# Reading a minibinder's interface with a DUF3263 protein

A tyrosine stands on one of the target's helices, with several binder side chains gathered around it. The target is a DUF3263 domain-containing protein from Intrasporangiaceae, and its partner is a 78-residue minibinder.

Target sequence: MEELSARQRDILDFEAGTFAGAGSKEQAIRTRFGVGATNYYQQLNALLDSEAALAHDPLLVNRLRRLRARNQRSRTPRRNDFTEPTAAPGSPGPSHGGP

Starting binder: SEAEQLDRIQSASDFMPPGELARVLKREYEEGGGYSPAFGKVLGEFFKANPDPEDVTDDAIEALLEKLQEAVEAAAAQ

Computed backbone of the complex, before any changes:
Amino acid sequence: MEELSARQRDILDFEAGTFAGAGSKEQAIRTRFGVGATNYYQQLNALLDSEAALAHDPLLVNRLRRLRARNQRSRTPRRNDFTEPTAAPGSPGPSHGGP
Amino acid sequence: SEAEQLDRIQSASDFMPPGELARVLKREYEEGGGYSPAFGKVLGEFFKANPDPEDVTDDAIEALLEKLQEAVEAAAAQ
């Protein structure tokens, strides 16, 4: 069974605290986790897809998933109905408009 | 790997405004961020085009991510 590590629980705790602090979040991340912000967000992003994280704090994880989706939408508007390739030349997941 | 570096940058872009992302990226780049030569070139050109992080737009970040993705694909094609 996949369980949350101490680091992963600390990441969720940090996000749940909503602490803005006197300094930047980047600085708080470096102080608390010893890594730069891009490394931290890679860990958070992977953690958000974890069943263990969702089970641990479903409200927080769902809120963060919605934030991620919103920011992705604002950067990649899709006006030409997926003119980009389906990106599945080895993936069995169909990408066209059907199940 | 370059795919992992792109994943880090893309992950950060999902959780912070474009100006903050630009500041973070510039700081990590100047600290010797461990980027491949292809990524370093793309990032360097981005910083030259966007000298004030507070003026960086979502469109500028999207363009940056597209160029980094192209670098990943070019490396994989070798």

Every structure and outcome here is computed, and none is measured. That tyrosine, the target's Y41, meets the binder's first helix, while the second helix lies near the target's E26, R30 and T38, and the fourth beside its R75. Each mutant is compared with the parent, the best design so far.

## F to Q at position 15

The binder's F15, in the first helix, rests against the target's Y41, L44, L48 and R68. Does glutamine here help or hurt?

It hurts predicted binding. Q15 keeps only the contact with Y41, probably because a smaller, polar side chain covers this largely hydrophobic patch poorly.

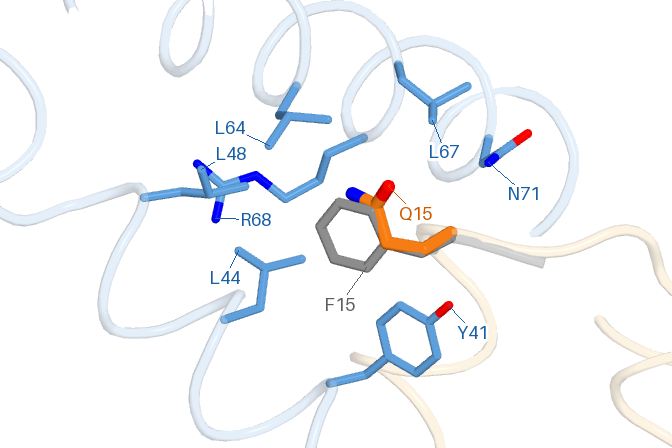
F to Q at position 15 near the target's Y41, L44, L48 and R68, with the old side chain gray, the new one orange and target residues blue. In every panel, a dashed line is a polar contact in that particular model; the text follows the consensus of the predictions, so the two can differ.

## A to Y at position 12

One turn earlier, the binder's A12 lies against the target's T38 and Y41. What is your verdict on tyrosine: a help, a hindrance or neither?

A severe hindrance, by prediction. The mutant cannot be placed reliably on the target, which suggests that a ring does not fit where the methyl group sits.

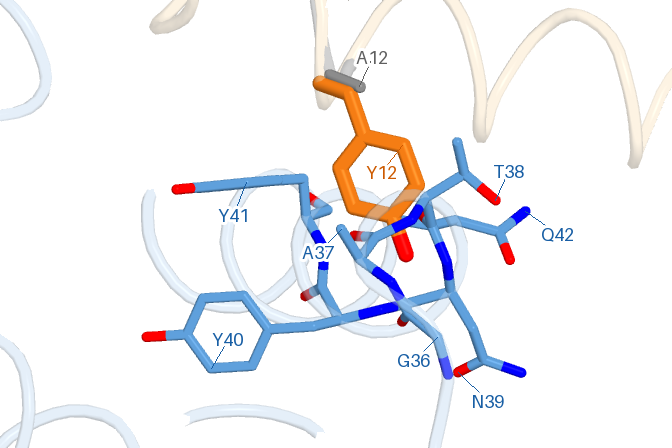
A to Y at position 12, laid onto the parent's pose near the target's T38 and Y41.

## S to H at position 13

The binder's neighboring S13 hydrogen-bonds to the target's R75 through its backbone. We need a binder at least as good as the parent, so does histidine clear that bar?

Yes, it is predicted to match the parent. H13 keeps the backbone bond and adds side-chain contact and another hydrogen bond with R75, to no evident benefit. Serine stays.

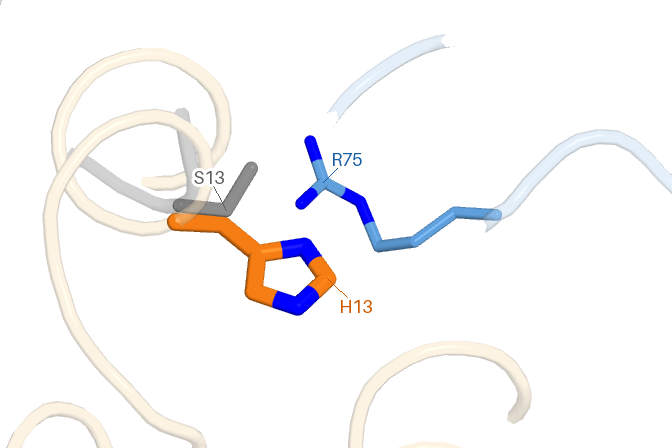
S to H at position 13 beside the target's R75.

## S to Q at position 11

In the same binder helix, S11 touches the target's Y41 and N45 and hydrogen-bonds to the latter. How would you rate glutamine?

Very harmful, the prediction says. Q11 still bonds to N45 but trades Y41 for the target's Q42, which loses its hydrogen bond to the binder's D7. The longer side chain may disturb the close fit between the helices.

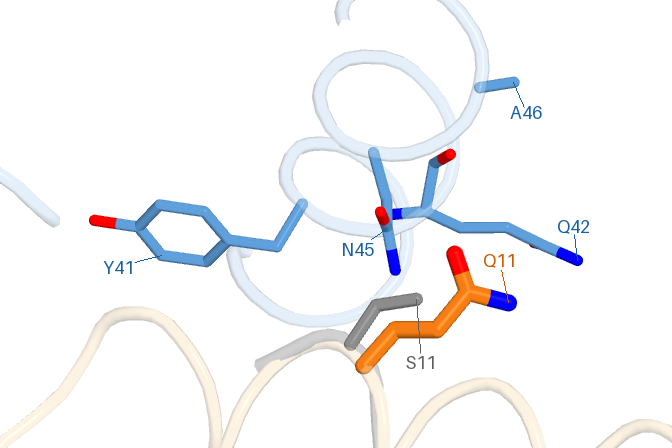
S to Q at position 11 among the target's Y41, Q42 and N45.

## A to V at position 12

Return to the binder's A12, against the target's T38 and Y41. Does valine make the better binder?

No, it is predicted to be far worse. V12 touches both residues still, but the binder's S11 loses contact with Y41. Even two extra carbons seem to crowd this spot, and branching near the backbone also suits helices poorly.

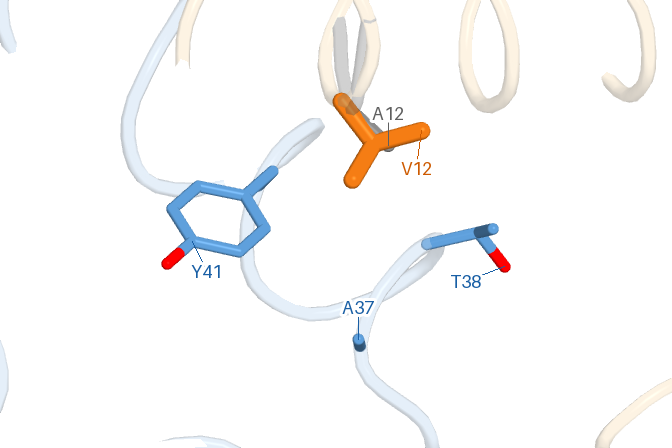
A to V at position 12 against the target's A37, T38 and Y41.

## E to F at position 28

From the binder's second helix, E28 hydrogen-bonds to the backbone of the target's A37 and T38, and to the T38 side chain it lies against. Does phenylalanine loosen the hold?

Yes, the modelled hold is greatly reduced. F28 finds no lasting contact. Glutamate probably caps the exposed backbone NH groups at the start of this target helix, which a hydrocarbon ring cannot do.

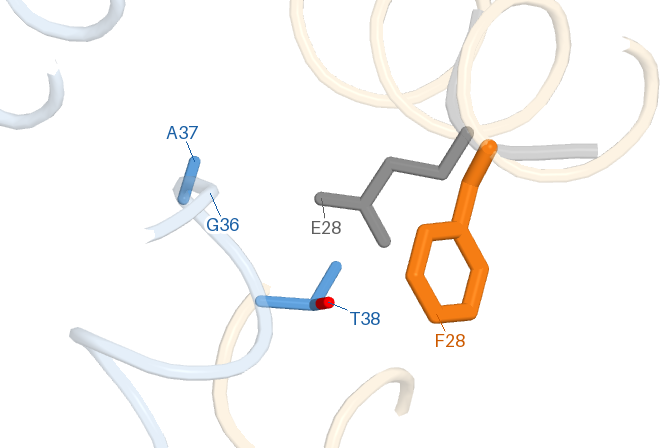
E to F at position 28 near the target's G36, A37 and T38.

## R to G at position 8

The binder's R8, in the first helix, lies along the target's T38, N39 and Q42, hydrogen-bonding to Q42. Does glycine help or hurt?

Neither, in the prediction. G8 only grazes T38 and Q42, while the binder's D7 gains contact with Q42. Arginine stays, although its contacts appear dispensable.

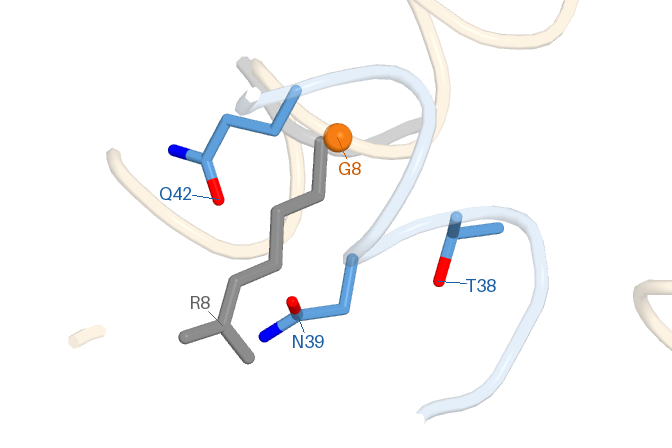
R to G at position 8 facing the target's T38, N39 and Q42.

## E to T at position 28

The binder's E28 bonds to the target's A37 and T38, and threonine can also form hydrogen bonds. Is it a help, a hindrance or neither?

A predicted hindrance. T28 makes no persistent contact with the target. It is likely too short to reach, and it lacks the charge that suits the start of a helix.

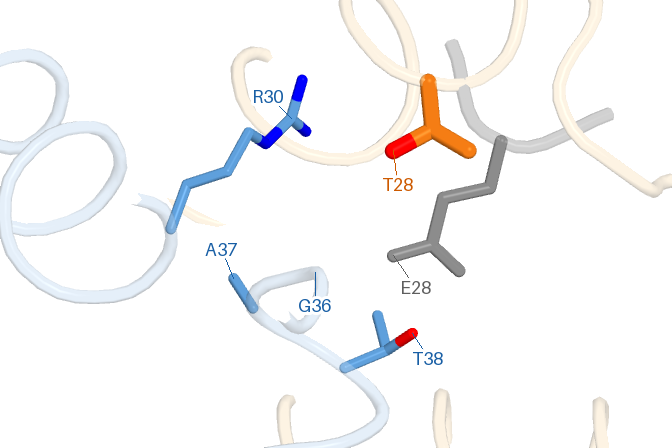
E to T at position 28 near the target's R30, A37 and T38.

## A to L at position 12

Leucine, comfortable in helices, now replaces the binder's A12 against the target's T38 and Y41. Is this mutant at least as good as the parent?

No, it is predicted to fall far short, and no trustworthy bound arrangement emerges. Taken with tyrosine and valine, this points to lack of room as the shared problem.

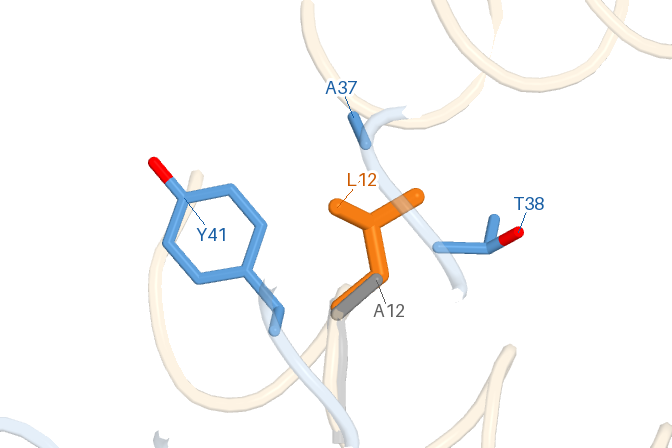
A to L at position 12 near the target's A37, T38 and Y41.

## E to R at position 28

Arginine offers length and the opposite charge where the binder's E28 bonds to the target's A37 and T38. How do you rate it?

Harmful to binding, most likely. R28 merely brushes T38, and a new contact between the binder's M16 and A37 does not compensate. As a hydrogen-bond donor, arginine presumably cannot satisfy backbone groups that need an acceptor.

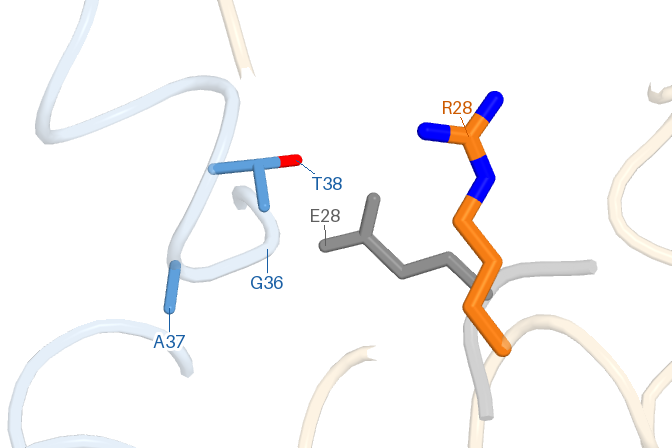
E to R at position 28 near the target's G36, A37 and T38.

## L to I at position 25

The binder's L25, in the second helix, has only a glancing contact with the target's T38. Is the isoleucine mutant the better binder?

No, it is predicted to be comparable, so leucine stays. I25 has no stable target contact, but there was apparently little to lose.

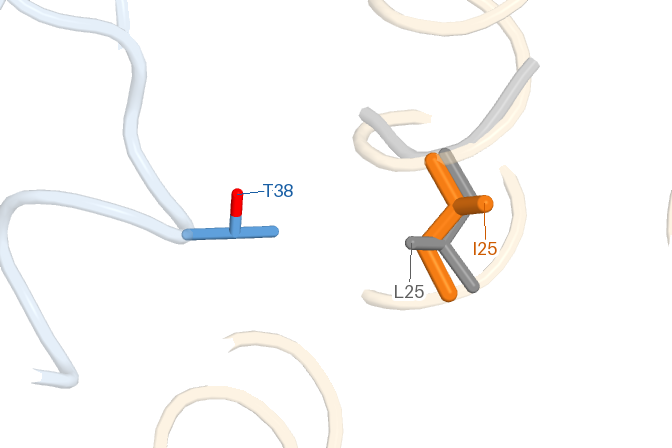
L to I at position 25 near the target's T38.

## Q to E at position 5

Early in the binder's first helix, Q5 makes no consistent contact with the target. Does glutamate weaken the hold?

No, the computed hold is about the same, and the parent stands. E5 also stays clear of the target. The binder's R8 loses its hydrogen bond to the target's Q42, another sign that this bond matters little.

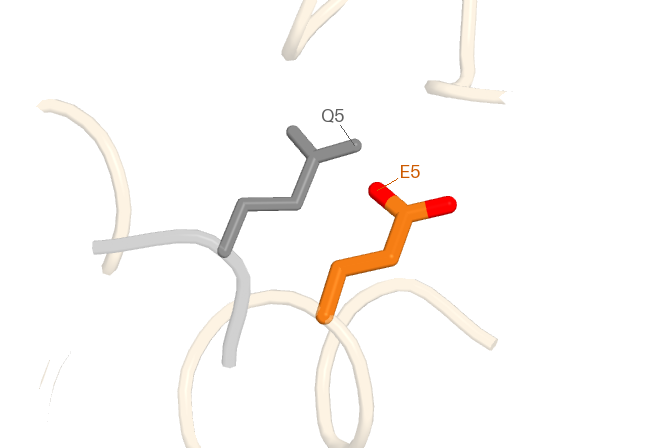
Q to E at position 5, with no target residue close enough to draw.

## D to P at position 58

In the binder's fourth helix, D58 rests against the target's R75 and forms a salt bridge with it. Does proline help or hurt?

Neither is predicted, so aspartate stays. P58 touches R75 without the charge pairing, which seems to contribute little. Proline is probably tolerated because it sits near the start of the helix.

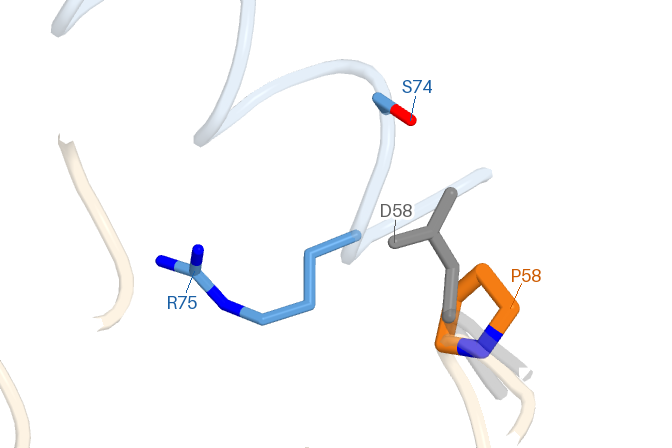
D to P at position 58 beside the target's S74 and R75.

## R to F at position 8

Consider again the binder's R8, along the target's T38, N39 and Q42. What is your verdict on phenylalanine?

A hindrance, as modelled. F8 touches T38 and Q42 but loses N39 and the hydrogen bond. Since glycine gives up those too, the likelier cause is a rigid ring against a polar surface.

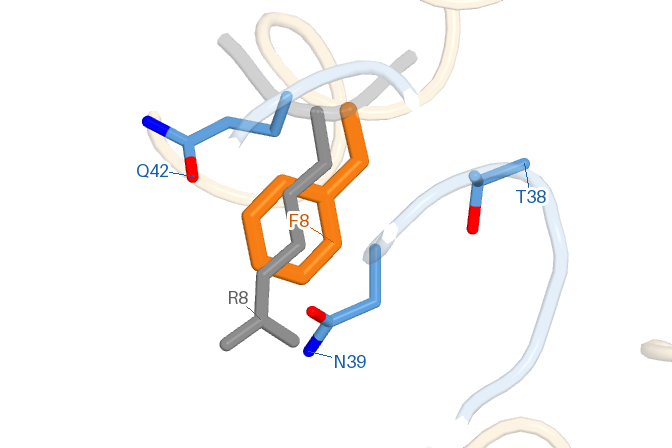
R to F at position 8 against the target's T38, N39 and Q42.

## R to W at position 8

Tryptophan now takes the place of the binder's R8 beside the target's T38, N39 and Q42. Does it at least match the parent?

No, predicted binding falls far short, with no dependable placement on the target. The position seems to accept a flexible side chain or none, but to suffer increasingly as aromatic bulk grows.

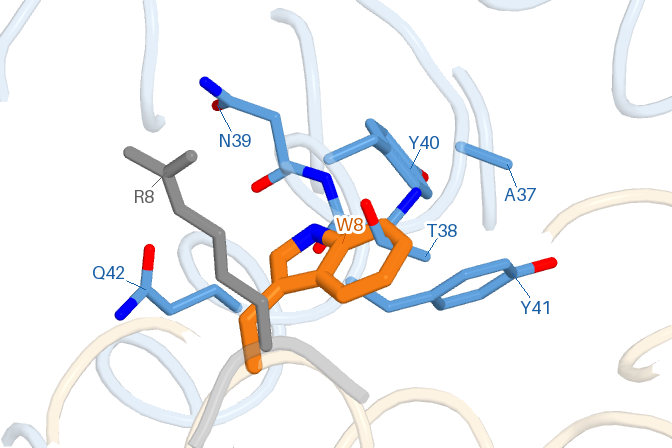
R to W at position 8, laid onto the parent's pose near the target's T38, N39 and Q42.

## S to A at position 13

The binder's S13 reaches the target's R75 through a backbone hydrogen bond. How would you rate alanine?

Beneficial to predicted binding, and this mutant becomes the parent. A13 keeps the bond, and the binder's S11, F15 and D58 gain contact with the target's Q42, N45 and S74, respectively. Similar gains appear in neutral mutants, so contacts hardly explain the result. Alanine may instead steady the helix.

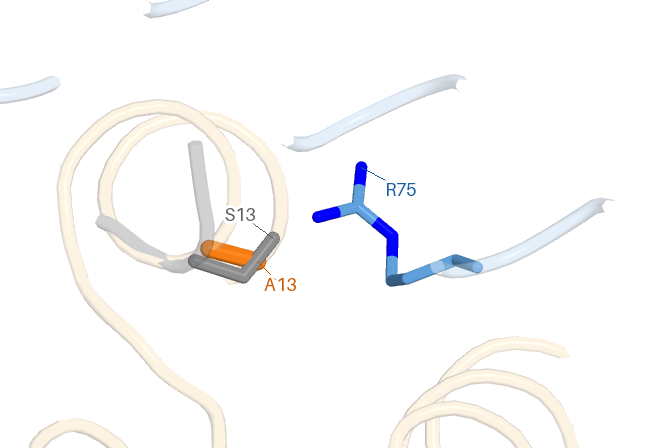
S to A at position 13 beside the target's R75.

## E to S at position 62

The binder's E62, in the fourth helix, just skims the target's R75 and T76. With A13 in place, does serine make the better binder?

Yes, it is predicted to be better, and it is kept. S62 hydrogen-bonds to the backbone of R75. Its short hydroxyl side chain plausibly fits there more neatly than a long, charged one.

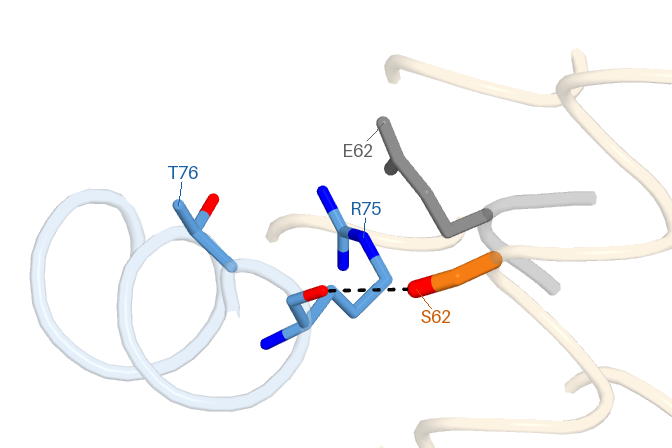
E to S at position 62 beside the target's R75 and T76.

## What the target wants

The best design carries S to A at position 13 and E to S at position 62. It is predicted to bind better than the starting binder, with a confidently modelled interface.

Final binder: SEAEQLDRIQSAADFMPPGELARVLKREYEEGGGYSPAFGKVLGEFFKANPDPEDVTDDAISALLEKLQEAVEAAAAQ

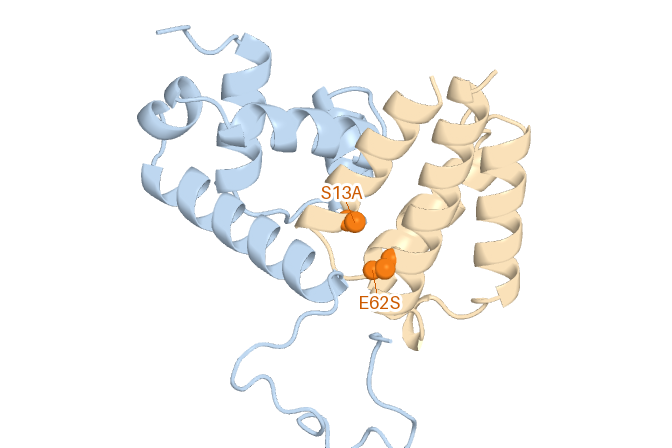
The final complex, with the target pale blue, the binder pale orange and the changed side chains as orange spheres.

The predictions favor a close fit around the target's Y41: a small polar serine at binder position 11, a tiny alanine at 12, and a hydrophobic phenylalanine at 15 that also covers the target's L44 and L48. They favor glutamate at binder position 28, accepting hydrogen bonds from the target's A37 and T38. Near the target's R75, they prefer alanine at binder position 13 and serine at 62, while positions 5, 25 and 58 tolerate the mutations tried.

They disfavor extra bulk at binder positions 11 and 12, aromatic rings at 8, a polar replacement at 15, and loss of the carboxylate at 28.